# Redesigning a minibinder against a YCII-related domain

One face of a YCII-related domain-containing protein from a Thermoleophilia bacterium presents a helix that mixes charged and hydrophobic side chains, with a strand and a loop nearby. Our 75-residue helical minibinder covers this surface. All structures and binding outcomes here are computed predictions, not measurements.

Target sequence: MPTYIREIAMEPGDEQRLAVRPEHREYVADLFAQGRIRMSGPLQGDAGAVLVYEAPSEAEARELVARDPYTREGVVREVSLREWVVVVPPADPAT

Starting binder: SREELLARVEAMAARLRAKGLGDPEFFEQAAPFIVAGYFQLGREESAREIIDMLPPDSEEYQSLLAYLERLKAAR

Here is the predicted structure of the unmutated complex.
Amino acid sequence: MPTYIREIAMEPGDEQRLAVRPEHREYVADLFAQGRIRMSGPLQGDAGAVLVYEAPSEAEARELVARDPYTREGVVREVSLREWVVVVPPADPAT
Amino acid sequence: SREELLARVEAMAARLRAKGLGDPEFFEQAAPFIVAGYFQLGREESAREIIDMLPPDSEEYQSLLAYLERLKAAR
Repeated sequence: MPTYIREIAMEPGDEQRLAVRPEHREYVADLFAQGRIRMSGPLQGDAGAVLVYEAPSEAEARELVARDPYTREGVVREVSLREWVVVVPPADPAT
Repeated sequence: SREELLARVEAMAARLRAKGLGDPEFFEQAAPFIVAGYFQLGREESAREIIDMLPPDSEEYQSLLAYLERLKAAR
């Protein structure tokens, strides 16, 4: 399954974004439980975030991004979305 | 896979329990993932145990309980 890495820029303390953040967190949690997000979290100082998607194509990764409440409400800026070739995978927590 | 999801959710839950309510921002960020993961695995009781770490009259408790109810309604 291809991996897509997304970086977004966020304004720390932005009231509009903070109002959307609970819905965004639920959406990302849903994707995680479905195996569609491998990793996610904010950058230091809440100035951005990185999301790592599992999707069969860029078009499908873009659909996941489009459904994100942050995207729908226009409260973040996308820095990048790129296919990421994972050469060194993370350790498996079960082993 | 289900085994991989379970291992990841258990590791996240263990980290969250080790912090308890001493890091409330981490709790807020991590708890929805753990609840969603346990629910996906058919482990609703485990999701409820995470929610029950919070005071039952707190906004965060009510928010996570509402999230769990939305997951159940969408099933």

Each design changes the reference, meaning the best binder so far, and is compared with it.

## E28Q/F33L/G37I/Y67R

On binder helix 2, Glu28 forms a salt bridge with target Arg25, Phe33 rests against target Val28, Ala29 and Phe32, and Gly37 grazes target Ala33. On helix 4, Tyr67 contacts target Glu26, Ala29 and Asp30. Could changing all four boost predicted binding?

No, predicted binding falls sharply, and the binder finds no convincing placement. The blame cannot be assigned to any one change, and none is kept.

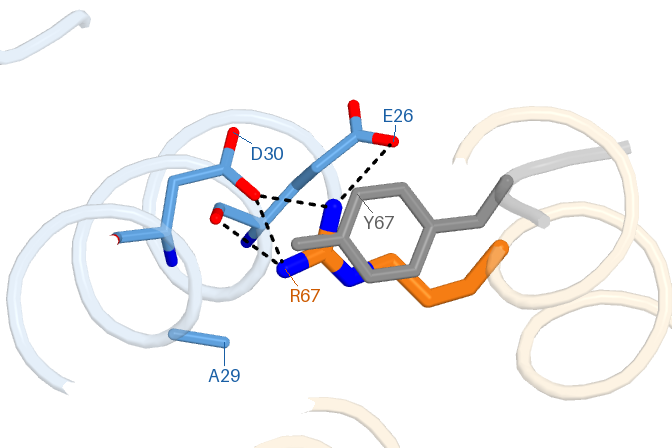
Y67R beside target Glu26, Ala29 and Asp30, with the old side chain gray, the new one orange and target residues blue. Dashes in these pictures mark polar contacts in a single prediction; the text follows the consensus of the predictions, so the two can differ.

## Q29A

Binder Gln29, on helix 2, only brushes target Arg25 and Pro42. Is trimming it to alanine bad news?

No, the prediction is neutral. Alanine still skims Arg25, and binder Glu28 loses its salt bridge to that residue with little apparent cost. The reference stays.

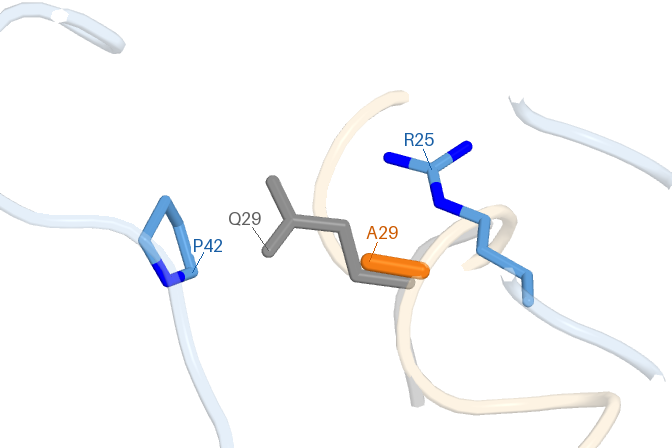
Q29A with target Arg25 and Pro42.

## L71N

Binder Leu71, on helix 4, lightly touches target Asp30. Does asparagine make this a weaker binder?

Yes, it is predicted to be weaker, and the change is dropped. Asparagine makes no lasting contact, while binder Tyr67 loses its hydrogen bond to the target's Glu26 backbone and its packing against Ala29. Leucine, a helical turn away, may help position the tyrosine.

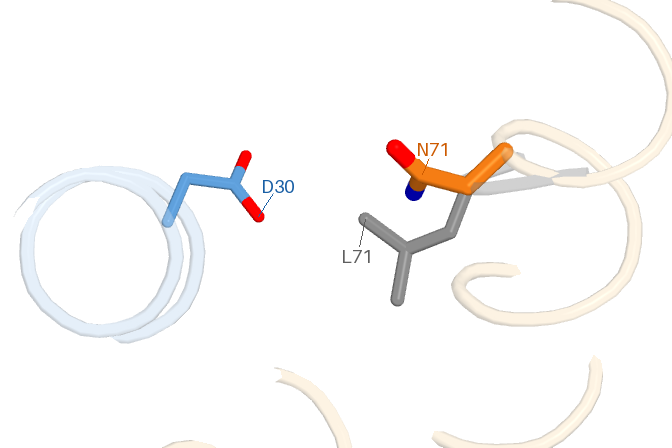
L71N with target Asp30.

## Y67K

Binder Tyr67 lies across target Glu26, Ala29 and Asp30, hydrogen bonding to Asp30 and the Glu26 backbone. What is the likely effect of lysine?

A large predicted loss, with no reliable bound arrangement, so tyrosine stays. A positive charge looks suited to these acidic residues, but it probably cannot replace a broad ring tipped with a hydroxyl.

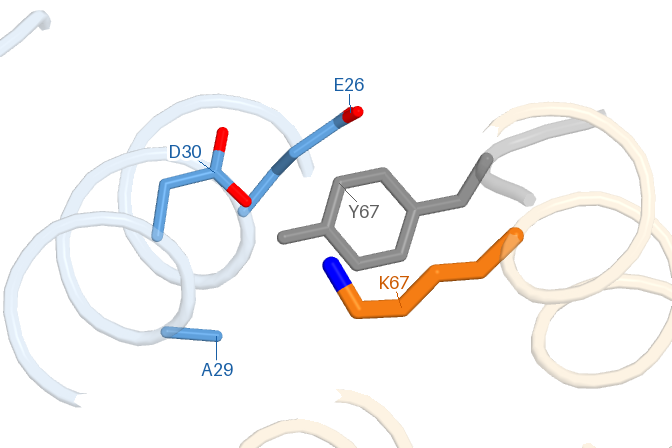
Y67K with target Glu26, Ala29 and Asp30.

## L5V

Binder Leu5, on helix 1, presses against target Phe32. Does binding drop with valine?

Yes, modelled binding drops steeply, and leucine is retained. Valine only grazes target Phe32 and Ala33. It is hydrophobic too, but shorter and less comfortable in a helix, so it probably covers the aromatic ring poorly.

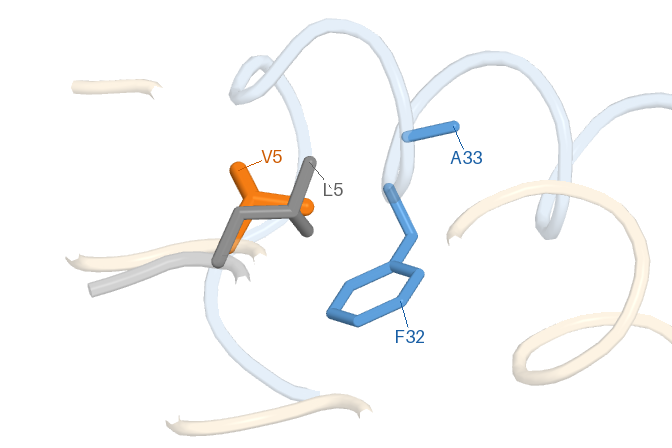
L5V with target Phe32 and Ala33.

## S63R

Binder Ser63, on helix 4, has no consistent contact with the target. Could arginine strengthen binding?

Yes, it is predicted to, and S63R joins the reference. Arginine reaches target Pro22, and its long side chain lying against the proline ring plausibly explains the gain, even though binder Tyr67 stops packing against target Ala29.

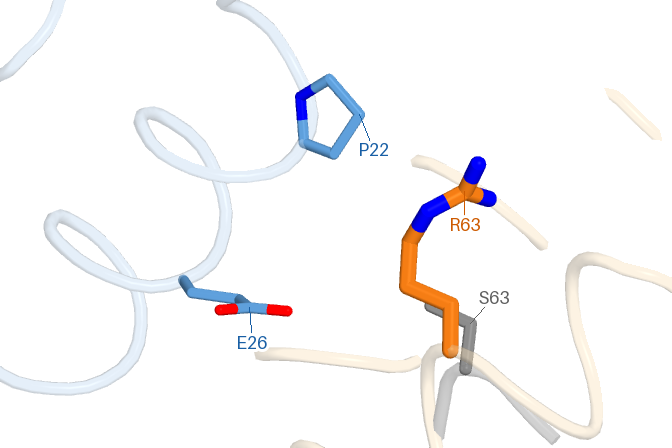
S63R with target Pro22 and Glu26.

## L5V/R8K/F33M/R70A

Binder Leu5, Arg8 and Phe33 all meet target Phe32. Arg8 also touches target Pro93 and hydrogen bonds to the Arg38 backbone, while binder Arg70 forms a salt bridge with target Glu26. Does replacing them spell trouble?

Yes, predicted binding suffers badly, and no trustworthy complex emerges. L5V was very damaging alone and may be explanation enough, so the other changes cannot be judged here. The set is discarded.

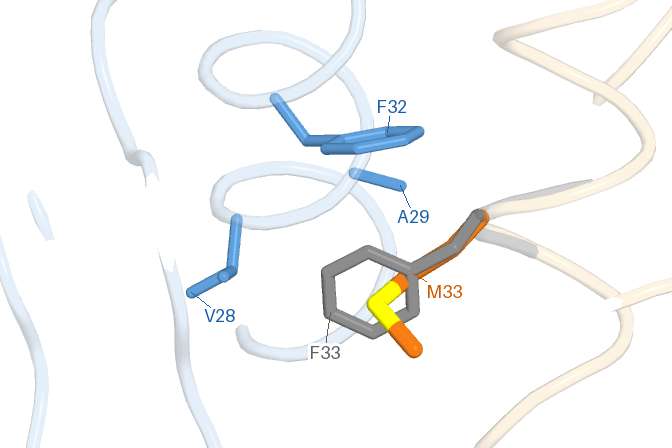
F33M laid onto the earlier design's pose, with target Val28, Ala29 and Phe32.

## F33L

Binder Phe33 sits on the hydrophobic patch of target Val28, Ala29 and Phe32. Does the smaller leucine weaken binding?

It is predicted to strengthen it, in fact, and F33L is carried forward. Leucine covers the same residues, and binder Tyr67 regains its packing against target Ala29. A less bulky side chain may let the helices settle together better. This change also appeared in the first design, whose outcome concealed its potential.

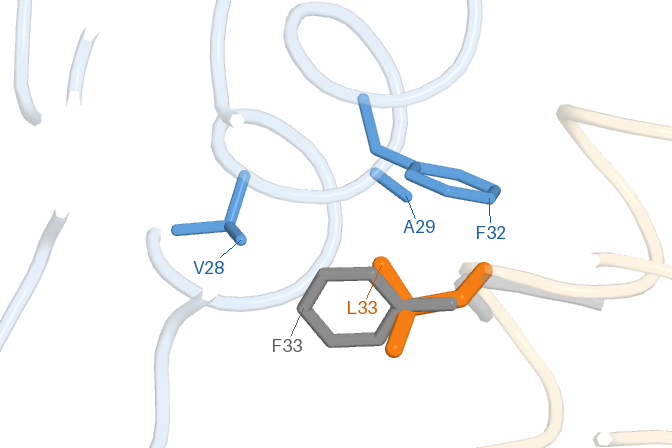
F33L with target Val28, Ala29 and Phe32.

## Q29A with Arg63 and Leu33 in place

Binder Gln29 still only skirts target Arg25 and Pro42. What should we expect from alanine now?

No real change is predicted. Alanine stays in slight contact with Arg25, and binder Pro32 now leans on that residue without evident benefit. The reference keeps glutamine.

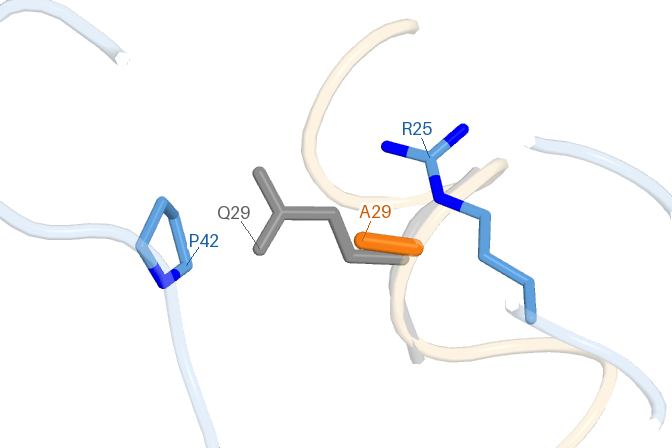
Q29A in the updated binder, with target Arg25 and Pro42.

## Q40V

Binder Gln40, on helix 2, rests on target Ala33. Does binding fall with valine?

No, computed binding holds steady, and the reference is unchanged. Valine makes the same contact, suggesting that the alanine's methyl group needs only some nonpolar surface to meet.

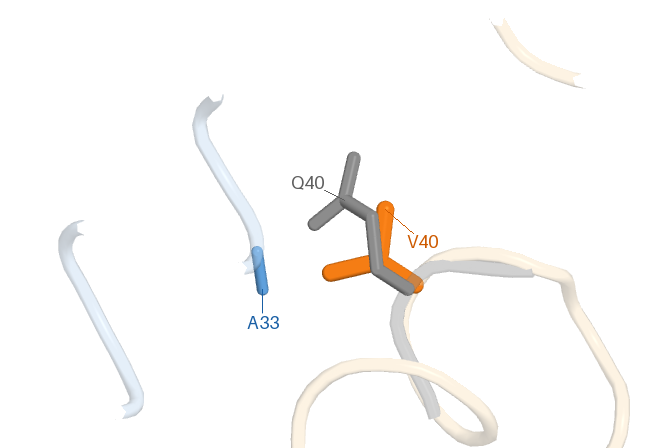
Q40V with target Ala33.

## R70Q

Binder Arg70, on helix 4, pairs its charge with target Glu26. Could neutral glutamine improve predicted binding?

No, modelled binding declines, so arginine stays. Glutamine hardly reaches Glu26 and cannot form a salt bridge, which probably accounts for the loss.

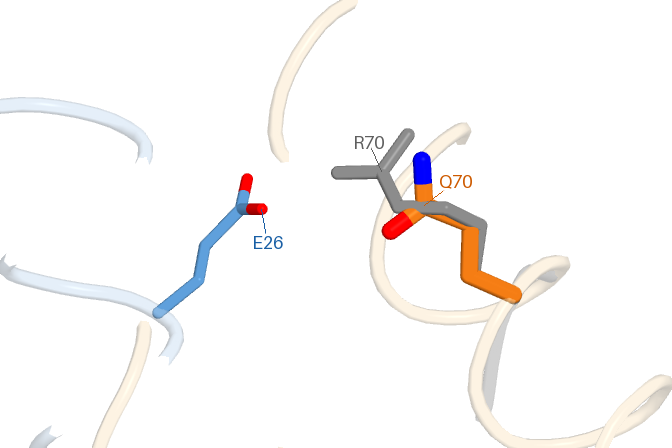
R70Q with target Glu26.

## A11W/Q40Y/R63M/R70N

Binder Ala11, on helix 1, grazes target Pro93. Binder Gln40, Arg63 and Arg70 meet target Ala33, Pro22 and Glu26, respectively. Is this combination bad news?

Yes, predicted binding suffers greatly, and nothing is kept. Tryptophan settles against Pro93, and tyrosine and methionine preserve the Ala33 and Pro22 contacts, but asparagine loses Glu26. The missing salt bridge probably contributes, as with R70Q, though the contacts do not explain why this loss is larger.

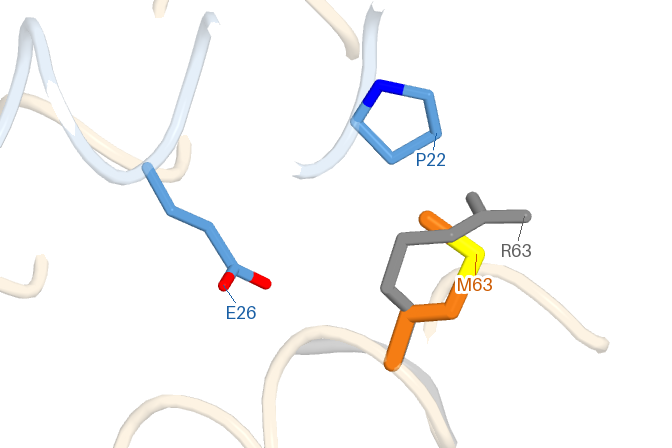
R63M with target Pro22 and Glu26.

## Q29I

Binder Gln29 remains at the fringe of target Arg25 and Pro42. Would isoleucine give a weaker binder?

Not weaker, just about equivalent in the prediction. Isoleucine makes a fuller contact with Pro42, but extra packing at this edge seems to be worth little. The reference stands.

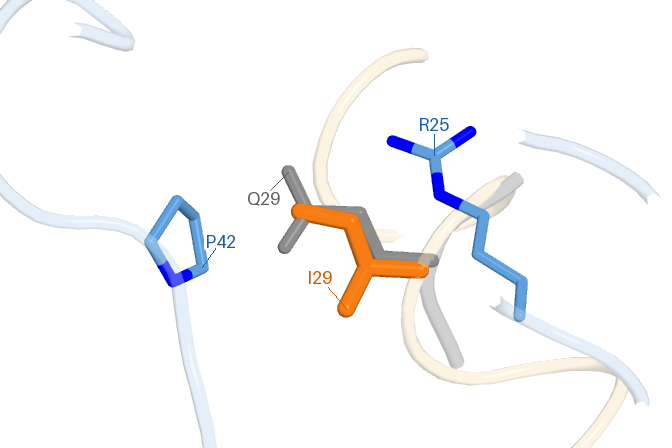
Q29I with target Arg25 and Pro42.

## R8N

Binder Arg8, on helix 1, lies against target Phe32 and Pro93 and hydrogen bonds to the target's Arg38 backbone. What is asparagine likely to do?

Very little, by the prediction, and it is not adopted. It keeps only the Phe32 contact, which suggests that the hydrogen bond and the reach to Pro93 are dispensable.

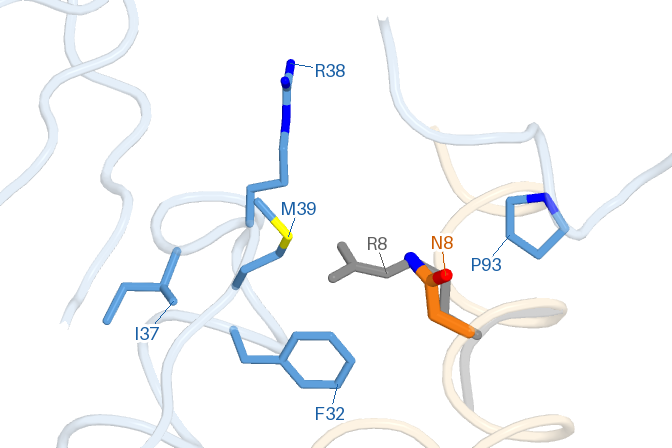
R8N with target Phe32, Ile37, Arg38, Met39 and Pro93.

## E25D

In the reference, binder Glu25 on helix 2 forms salt bridges with target Arg21 and Arg25. Does binding drop with the shorter aspartate?

No, it is expected to stay level, although aspartate has no stable target contact. Exposed salt bridges often contribute little because water competes for the charges, which may be the case here. Glutamate stays.

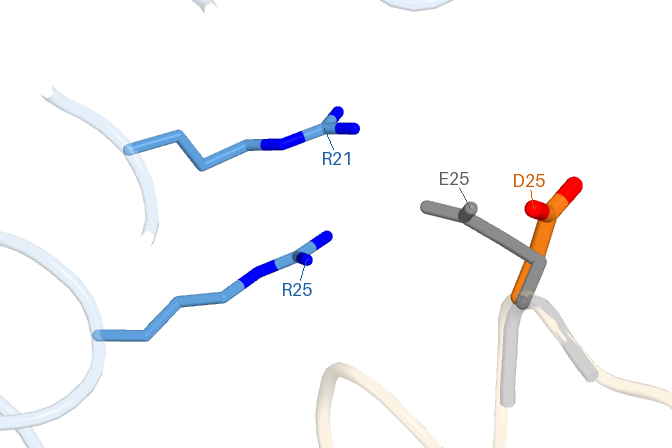
E25D with target Arg21 and Arg25.

## F26N/Q29A/L54V/K72I

Binder Phe26 on helix 2, Leu54 in a loop and Lys72 on helix 4 make no persistent target contact, while Gln29 brushes target Arg25 and Pro42. Could changing them together boost binding?

Yes, computed binding rises, and all four enter the reference. Binder Ala29 just touches target Arg25, the other new residues still make no regular contact, and binder Glu28 loses its salt bridge to Arg25. These contacts do not explain the gain. Q29A alone was neutral, and an effect on the binder's own shape is possible, but no single change can be credited.

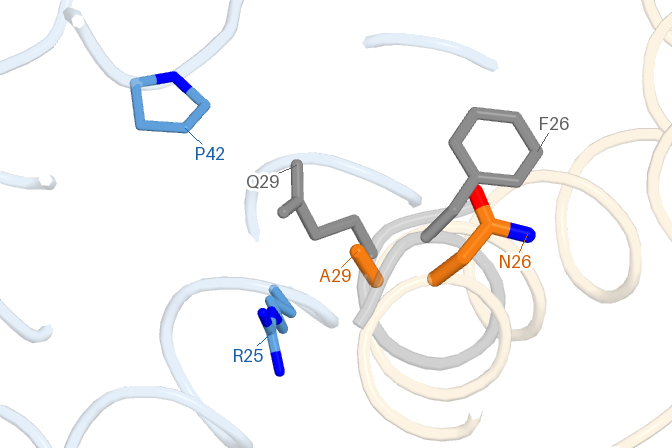
Q29A and F26N with target Arg25 and Pro42.

## What this target wants

The best design carries F26N/Q29A/F33L/L54V/S63R/K72I. It has a confidently modelled interface and is predicted to bind far better than the starting binder.

Final binder: SREELLARVEAMAARLRAKGLGDPENFEAAAPLIVAGYFQLGREESAREIIDMVPPDSEEYQRLLAYLERLIAAR

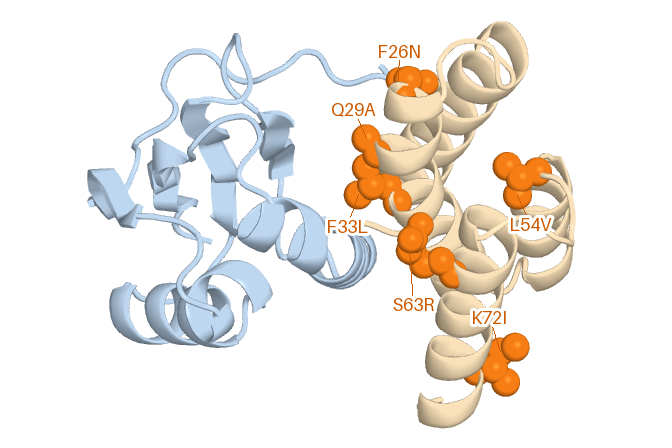
The whole final complex, with the target pale blue, the binder pale orange and side chains that differ from the start as orange spheres.

The predictions favor a well-fitted hydrophobic cluster around target Phe32, built from binder Leu5, Val9, Met12 and Leu33, with Arg8 alongside. Size matters in both directions: leucine is preferred over the shorter valine at position 5 and over the bulkier phenylalanine at position 33.

On binder helix 4, they favor Tyr67 for its ring and its hydrogen bonds at target Glu26 and Asp30, a positive Arg70 opposite Glu26, a long Arg63 reaching target Pro22, and a hydrophobic Leu71 next to the tyrosine.

Binder positions 8, 25, 29 and 40 tolerate the single changes tried, and salt bridges to target Arg21 and Arg25 appear optional. The changes to avoid, by these predictions, are shortening Leu5, trading Tyr67 for a flexible positive side chain, neutralizing Arg70 and putting a small polar residue in place of Leu71.